A minibinder against D,D-heptose 1,7-bisphosphate phosphatase

The target was D,D-heptose 1,7-bisphosphate phosphatase, a bacterial enzyme of heptose biosynthesis.

Target sequence: MHCFFHSEDCQAAGSGEDNSSMIICSGRPAAAFTSFVFLDRDGILNVDRSDHVKHWSEFQFYPDALEALRMLRRRKIEVILVSNQSALNRGLTQWNDFLDIHRNMLQRIRAEGGDVLAAFYCPHRPDEACDCRKPRPGMLRAAADLYGVPLHAVAMMGDKFTDLEAARAAGCLPVWIRRPGTEAAAEPPLESAPNIAVYGSLAEAVEALFTLTL

Starting sequence of the 91-residue minibinder: MKIRKKPKKVKISLSPRANKNGKPEYVLIFEFDDGEVLEYTQEEILKIKSITLIKGDEEVIITFKKENGKIIAELTKEDPPEELDEVIIEF

A model of the two together, with the target as the first chain:
């Protein structure tokens, strides 16, 4: 499915071939003295759903995620979201509902004292040919192109095997966040990501990996 | 020893990466608007006495220290200027 929807803050973007376009939602340039972190959305910021998050009413923040985002903003860490959103190309989420989720998520994050610099979304189904769907590194590389993220010196925090593989493929530091009651409740697979940094919550990872005292 | 750069803009990051054992380590990266990149390892960061960012009369000084296995960056002002006349790195 080809989607040519545009808004002021979210646009389909790609290599010039429309079949592989990712969705980039951005609103400002990065700060001059800045460090970055890549975060997954589902399972990291919000409770994951096996039937997908399709409407804003289905989006539930983890409380520790809102705390972590406050900590990241206070410490001057720019947050970039990197999320597979196949519900779009499966026809389960309409463009306007997708935008509603994104905008309401940001509004709530900012109301709670956090921020997100940008979000990169892959709308593709697993059976579609694209460079952006994790475990492929395309969204991480696009963020590097757009914001100058130094991929060899940035963490990618996730709760899925595909997050770890995308991080490795891009040269990022893979970070596993345990989420009780999900696939991430266990240790990460050793064969794909030996010596992976593992934390019991997003807030714990942020405290351990980012320090900036003023 | 001092390194002096006169960029119009610079991107500065202090970020974790994987070391040879897969554990986090810090890297300090400067990306200047002329395309030059300076990168400092965790060991080298701790040898930096100061980084001074200058715009007109405005000055922001960045220093580093190690506490409890973490590198802590301290800035004399919370919001450094977006455009700079000079960057000084002193060892």
């Amino acid at each position: 499915m080809h989607c040519f929807f545009h808004s002021e803050d979210c646009q389909a973007a790609g290599s010039g071939e429309d079949n592989s376009s990712m969705i980039i939602c951005s609103g400002r340039p990065a700060a001059a003295f800045t460090s970055f972190v890549f975060l997954d959305r589902d399972g990291i910021l919000n409770v994951d759903r096996s039937d997908h998050v399709k409407h804003w009413s289905e989006f539930q923040f983890y409380p520790d995620a809102l705390e972590a985002l406050r900590m990241l903003r206070r410490r001057k860490i720019e947050v970039i979201l990197v999320s597979n959103q196949s519900a779009l190309n499966r026809g389960l989420t309409q463009w306007n509902d997708f935008l509603d989720i994104h905008r309401n998520m940001l509004q709530r994050i900012r109301a709670e004292g956090g921020d997100v610099l940008a979000a990169f979304y892959c709308p593709h189904r697993p059976d579609e040919a694209c460079d952006c769907r994790k475990p492929r590194p395309g969204m991480l590389r696009a963020a590097a192109d757009l914001y100058g993220v130094p991929l060899h010196a940035v963490a990618m925090m996730g709760d899925k095997f595909t997050d770890l593989e995308a991080a490795r493929a891009a040269g990022c530091l893979p970070v596993w966040i345990r989420r009780p009651g999900t696939e991430a409740a266990a240790e990460p697979p050793l064969e794909s990501a030996p010596n992976i940094a593992v934390y019991g919550s997003l807030a714990e990872a942020v405290e351990a990996l980012f320090t900036l005292t003023l | 020893m001092k390194i002096r750069k006169k960029p119009k803009k610079v991107k500065i990051s202090l970020s974790p990466r994987a070391n040879k054992n897969g554990k986090p380590e810090y890297v300090l990266i400067f990306e200047f608007d002329d395309g030059e990149v300076l990168e400092y390892t965790q060991e080298e960061i701790l040898k930096i006495k100061s980084i001074t960012l200058i715009k007109g009369d405005e000055e922001v000084i960045i220093t580093f220290k190690k506490e409890n296995g973490k590198i802590i960056a301290e800035l004399t002002k919370e919001d450094p200027p977006e455009e700079l006349d000079e960057v000084i790195i002193e060892f």

The site on the target combined loop and strand residues from Ala30 to Phe36, a stretch from Tyr147 to Ala155, and the C-terminal segment from Glu207 to Leu214, with Lys76, Leu173 and Asn195 also contributing. The binder met this largely nonpolar surface mainly through its strands. Each candidate carried one mutation, made on the running best and compared with it. All structures and binding effects described here were predicted by computation, and none was measured.

1. Following K70F, the target was predicted to be bound worse than by the starting design. Lys70, on binder strand 7, had hydrogen-bonded to the backbone of target Glu207 and packed against Thr211. With phenylalanine, the complex could not be modelled reliably, so the new contacts were unknown. An aromatic ring cannot replace lysine's hydrogen-bonding amine, which may account for the loss. The starting design remained the running best.

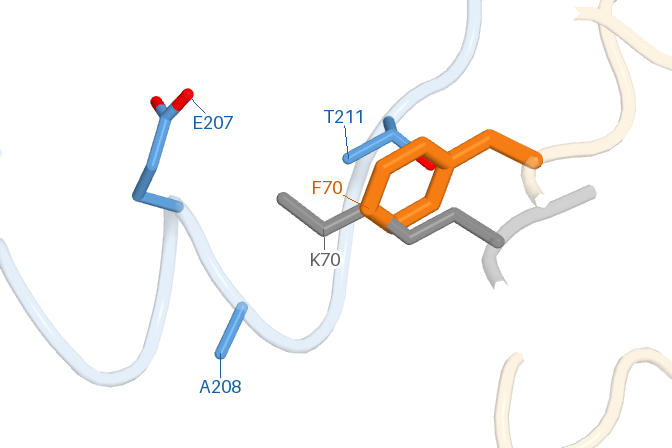
K70F beside target Glu207, Ala208 and Thr211, with the old side chain in gray, the new one in orange and target residues in blue. Dashes in these pictures mark polar contacts in a single prediction; some don't hold up in repeat predictions, and the text doesn't count them.

2. The E31Q change was predicted to help binding. Glu31, on binder strand 3, had only grazed target Gly148 and Pro150, whereas Gln31 hydrogen-bonded to the Gly148 backbone. An amide can donate a hydrogen bond to a backbone carbonyl and a carboxylate cannot, a plausible source of the gain. Elsewhere, binder Pro80 and Glu82 settled against target Phe33 and Ala32 respectively, while binder Glu78 lost its backbone hydrogen bond to Lys76. This candidate became the running best.

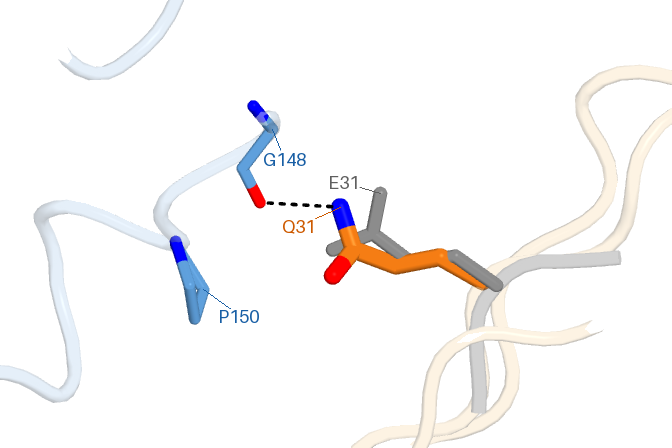
E31Q with target Gly148 and Pro150.

3. The A73L substitution was roughly neutral for predicted affinity. Ala73, on binder strand 7, had formed a backbone hydrogen bond with target Thr213. Leucine instead packed against target Phe33 and Leu212, and binder Leu75 lost its own contact with Phe33. The larger side chain suited these nonpolar neighbours, but apparently only traded one interaction for another. Alanine was retained.

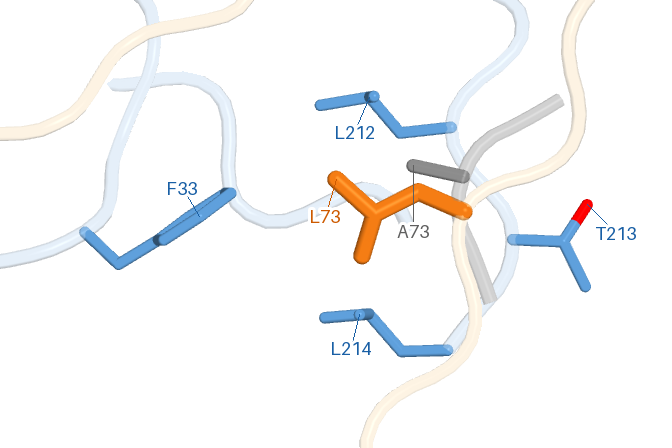
A73L among target Phe33, Leu212, Thr213 and Leu214.

4. For K20E, predicted affinity was improved. Neither lysine nor glutamate at this binder loop position made lasting contact with the target. The only other changes were losses, as binder Pro16 left target Leu209 and binder Ile72 left Thr213. The contacts therefore did not explain the gain, although the charge reversal might have acted at longer range or on the loop itself. K20E joined E31Q in the running best.

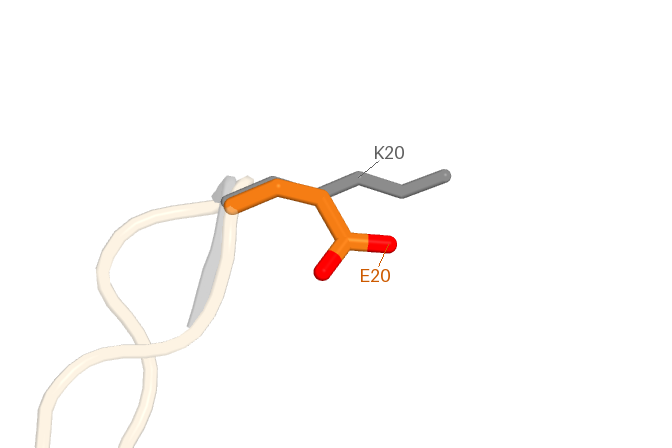
K20E, with no target residue near enough to be drawn.

5. Variant E39Y gave a large loss in predicted affinity. Glu39, on binder strand 4, had hydrogen-bonded to target His152 and packed against it, whereas tyrosine scarcely reached that residue. Binder Arg17 also lost its packing on target Ala153, although Pro16 regained Leu209. A carboxylate is a good partner for a histidine ring, and the bulky, neutral phenol probably could not reproduce that pairing. The mutation was discarded.

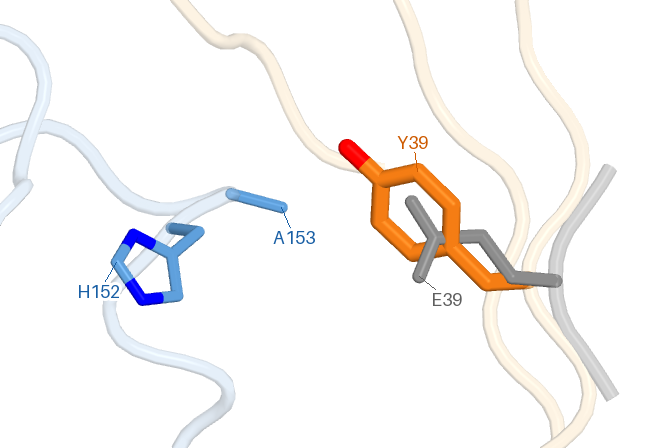
E39Y next to target His152 and Ala153.

6. The binding outlook computed for S15G was strongly positive. Ser15, on binder strand 2, had hydrogen-bonded to target Ser35 and to the backbone of Ala153, against which it also packed. Glycine merely brushed Ala153, and binder Arg17 lost its packing there too. However, binder Ser13 gained a hydrogen bond to the target's Thr34 backbone and packing on Pro150, while binder Pro24 gained packing on Leu173. Removing the side chain may have let the strand seat better, benefiting its neighbours by more than the serine had contributed. S15G was carried forward with E31Q and K20E.

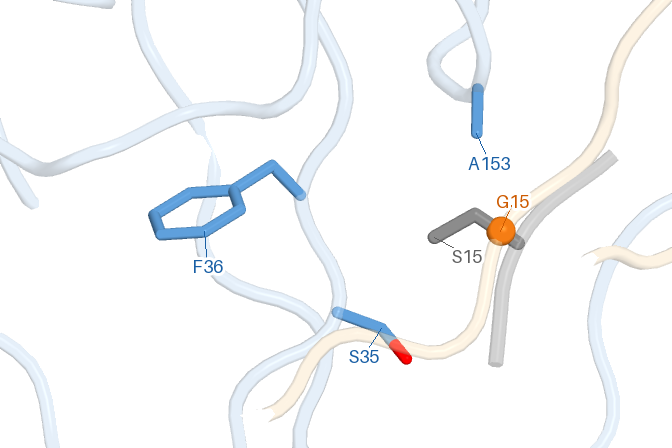
S15G with target Ser35, Phe36 and Ala153.

7. Following T41P, the target was expected to be bound about as well as by the running best. This binder loop position had no persistent target contact with either residue. Proline restricts the backbone, but the loop seemed to tolerate it. New packing of binder Tyr26 on target Leu209 brought no evident advantage, and threonine was kept.

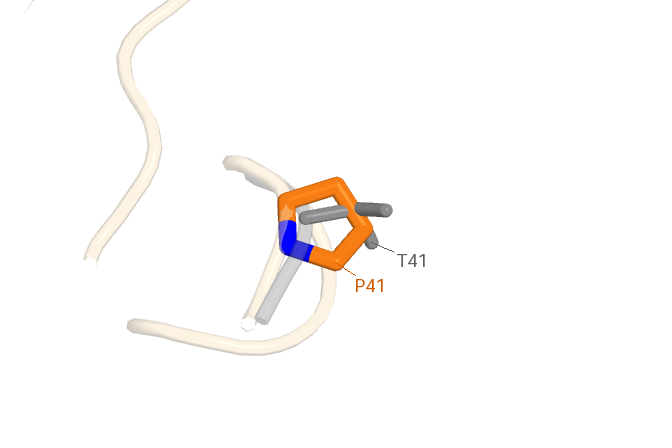
T41P, shown without target residues because none lies close enough.

8. The K11W change was about neutral for modelled binding. Lys11, on binder strand 2, had hydrogen-bonded to the backbone of target Tyr147 and packed on Gly148. Tryptophan gave up the hydrogen bond and lay against both residues, while binder Leu14 and Tyr26 gained packing on target Leu212 and Leu209 respectively. Added nonpolar contact apparently balanced the lost polar one. The running best was unchanged.

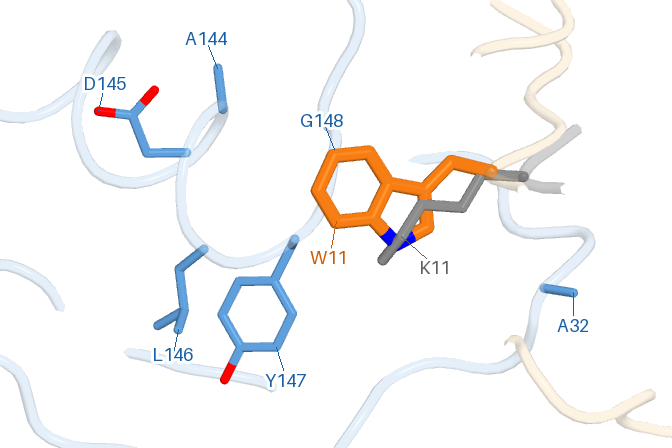
K11W beside target Ala32 and the stretch from Ala144 to Gly148.

9. The L28R substitution greatly reduced predicted affinity for the target. Leu28, on binder strand 3, had only lightly touched target Phe33, and arginine made similarly faint contact with Thr213 and Leu214. Binder Ser13 lost its hold on Thr34 and Pro150, and binder Leu14 left Phe33. New packing of binder Leu14 on Leu212, and of Tyr26 on Leu209 and Leu212, did not compensate. A long, charged side chain in these nonpolar surroundings probably disturbed the seating of neighbouring strand 2. Leucine was retained.

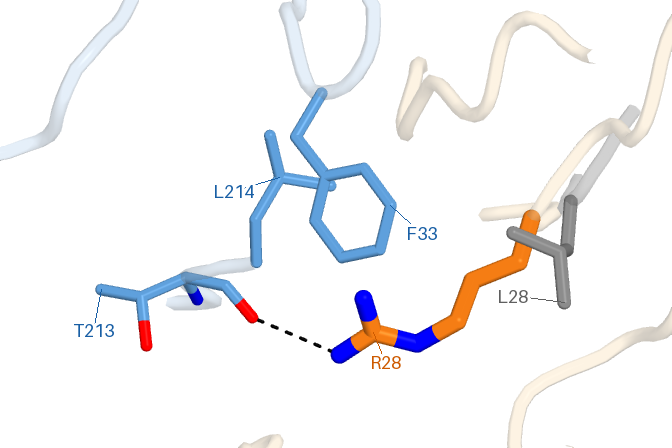
L28R near target Phe33, Thr213 and Leu214.

10. For L28K, predicted affinity was severely compromised. Leucine's light contact with target Phe33 gave way to a complex too uncertain for its contacts to be read. Both positively charged replacements had thus fared badly, suggesting that Leu28 supported nonpolar packing within the binder or beneath the interface despite touching the target so little. This mutation was also discarded.

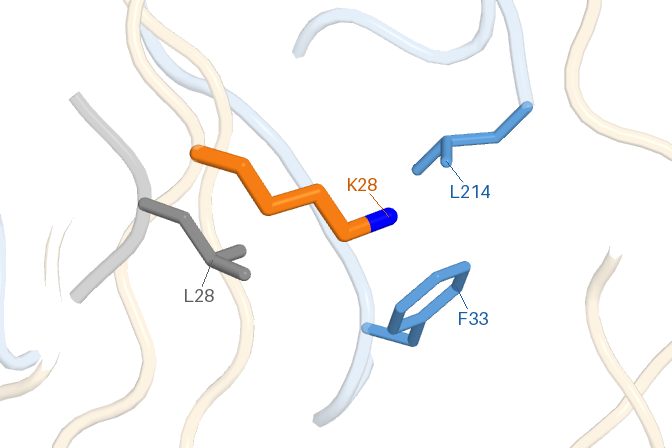
L28K near target Phe33 and Leu214.

11. Variant P24M gave approximate parity in predicted affinity. Proline and methionine at this position on binder strand 3 both packed against target Leu173 and Leu209, and the only other change was that binder Glu82 left Ala32. The leucine pair seemed to accept either nonpolar side chain without rewarding the longer one. Proline stayed.

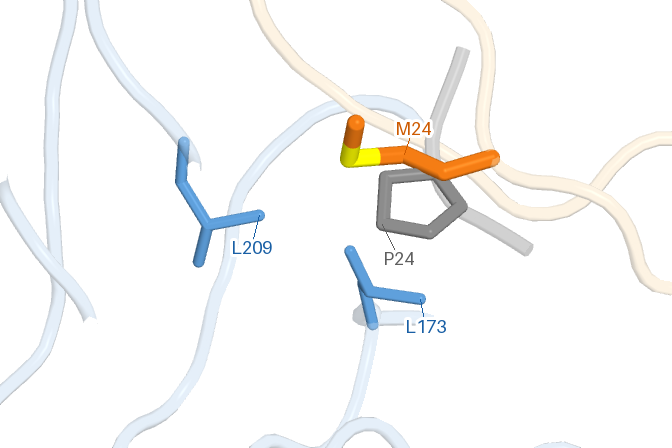
P24M against target Leu173 and Leu209.

12. The binding outlook computed for L14R was negative. Leu14, on binder strand 2, had packed on target Phe33 and hydrogen-bonded through its backbone to Ser35. Arginine kept these interactions, added packing on Thr34, Ser35 and Leu212, and hydrogen-bonded to the backbones of target Arg75, Lys76 and Leu212. Binder Tyr26 also gained packing on Phe210 and Leu212, and binder Gln42 a hydrogen bond to Thr211. Yet binder Ile12 lost its backbone pairing with Ala32 and Thr34, and Ser13 lost its bond to Thr34. Broken strand pairing, perhaps with the cost of burying a charge, probably outweighed the new contacts. The mutation was not kept.

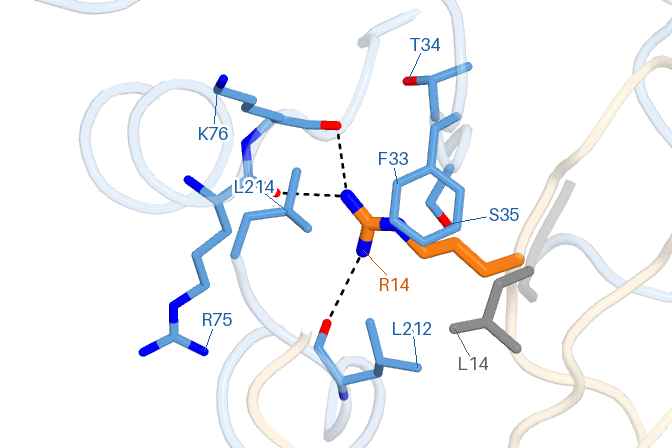
L14R among target Phe33, Thr34, Ser35, Arg75, Lys76, Leu212 and Leu214.

13. Following P16I, the target was predicted to be bound about as well as by the running best. Pro16, on binder strand 2, had made a backbone hydrogen bond with target Val154 and packed on Leu173 and Phe210. Isoleucine preserved these, reached Leu209 and added a backbone bond with Ala153, consistent with its having the amide hydrogen that proline lacks. Binder Leu14 gained backbone pairing with Thr34 but left Phe33, Ser13 lost its bond to Thr34, and Ile29 left His152. Gains and losses appeared to cancel, and proline was retained.

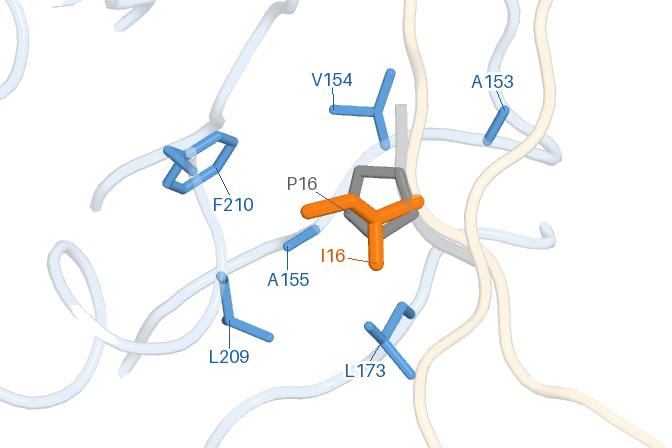
P16I with target Ala153, Val154, Ala155, Leu173, Leu209 and Phe210.

14. The D79N change made little difference to predicted binding. Asp79, in a binder loop, had packed on target Ala31, which asparagine only skimmed, and binder Ile72 lost contact with Thr213. The aspartate's salt bridge to target Lys76 in the starting design was already absent from the running best, which may explain why its charge was dispensable. The mutation was not adopted.

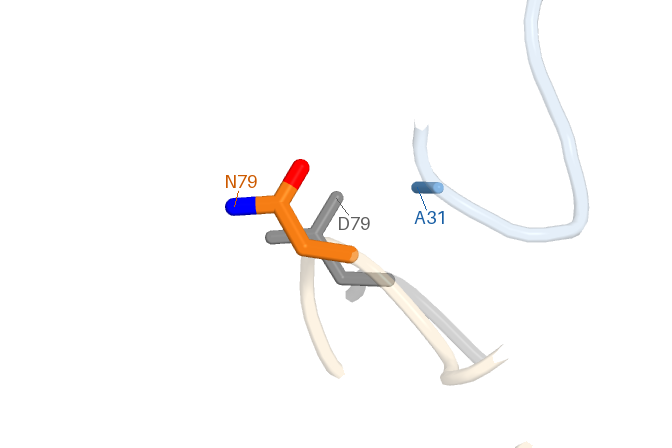
D79N beside target Ala31.

15. The N21S substitution was essentially neutral with respect to computed affinity. In the running best, Asn21 in a binder loop had no stable contact with the target, and serine only grazed target Asn195. Exchanging small polar residues at the rim of the interface apparently mattered little, and asparagine stayed.

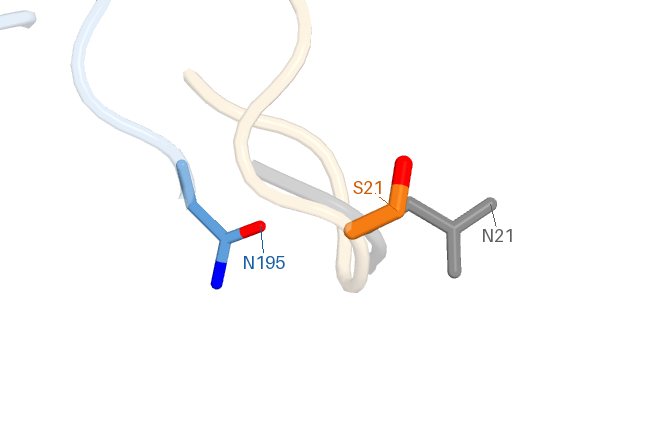
N21S near target Asn195.

16. For R17V, predicted affinity was essentially unaltered. Arg17, on binder strand 2, had made only glancing contact with target His152, Ala153 and Leu173, and valine did likewise with His152 and Leu173. Binder Ser13 lost its hydrogen bond to the Thr34 backbone without evident penalty. Neither length nor charge seemed important at position 17, and the running best stood.

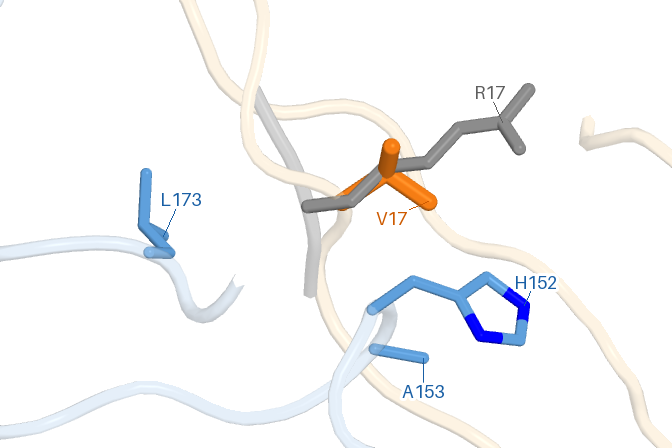
R17V near target His152, Ala153 and Leu173.

The best design overall was E31Q/K20E/S15G. It was predicted to bind far better than the starting design, and its interface was modelled with confidence.

Final sequence: MKIRKKPKKVKISLGPRANENGKPEYVLIFQFDDGEVLEYTQEEILKIKSITLIKGDEEVIITFKKENGKIIAELTKEDPPEELDEVIIEF

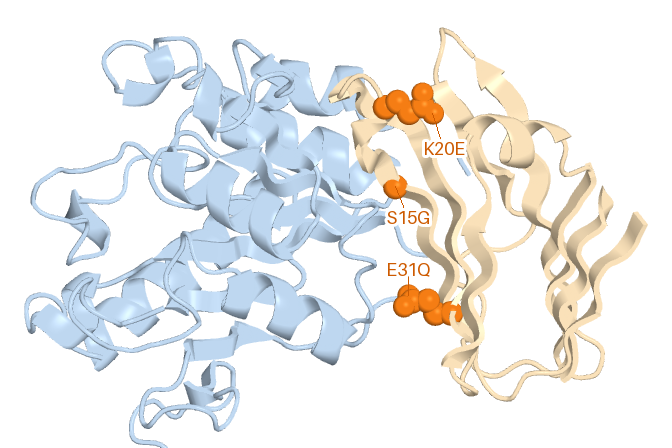
The whole final complex, with the target in pale blue, the binder in pale orange and the side chains that differ from the start as orange spheres.

The predictions favored a binder whose strand 2 lay closely along the target, with the backbones of Ile12, Leu14 and Pro16 bonded to target Ala32, Thr34, Ser35 and Val154, and with glycine in preference to serine at position 15. Nonpolar side chains carried much of the modelled interface. Binder Ile12, Leu14, Ile62, Ala73 and Leu75 gathered around target Phe33, while Pro16 and Pro24 covered the patch formed by Leu173, Leu209 and Phe210. Larger nonpolar residues at binder positions 16, 24 and 73 were tolerated without predicted benefit.

Around this core, the predictions favored specific polar partners: a neutral amide at binder position 31 for the target's Gly148 backbone, glutamate at 39 for His152, and lysine at 70 for Glu207, with which it formed a salt bridge in the final model. Glutamate was also preferred to lysine at binder position 20, for reasons the contacts did not reveal. The predictions argued against tyrosine at 39, phenylalanine at 70, and positive charge in place of Leu14 or Leu28, even where it added contacts.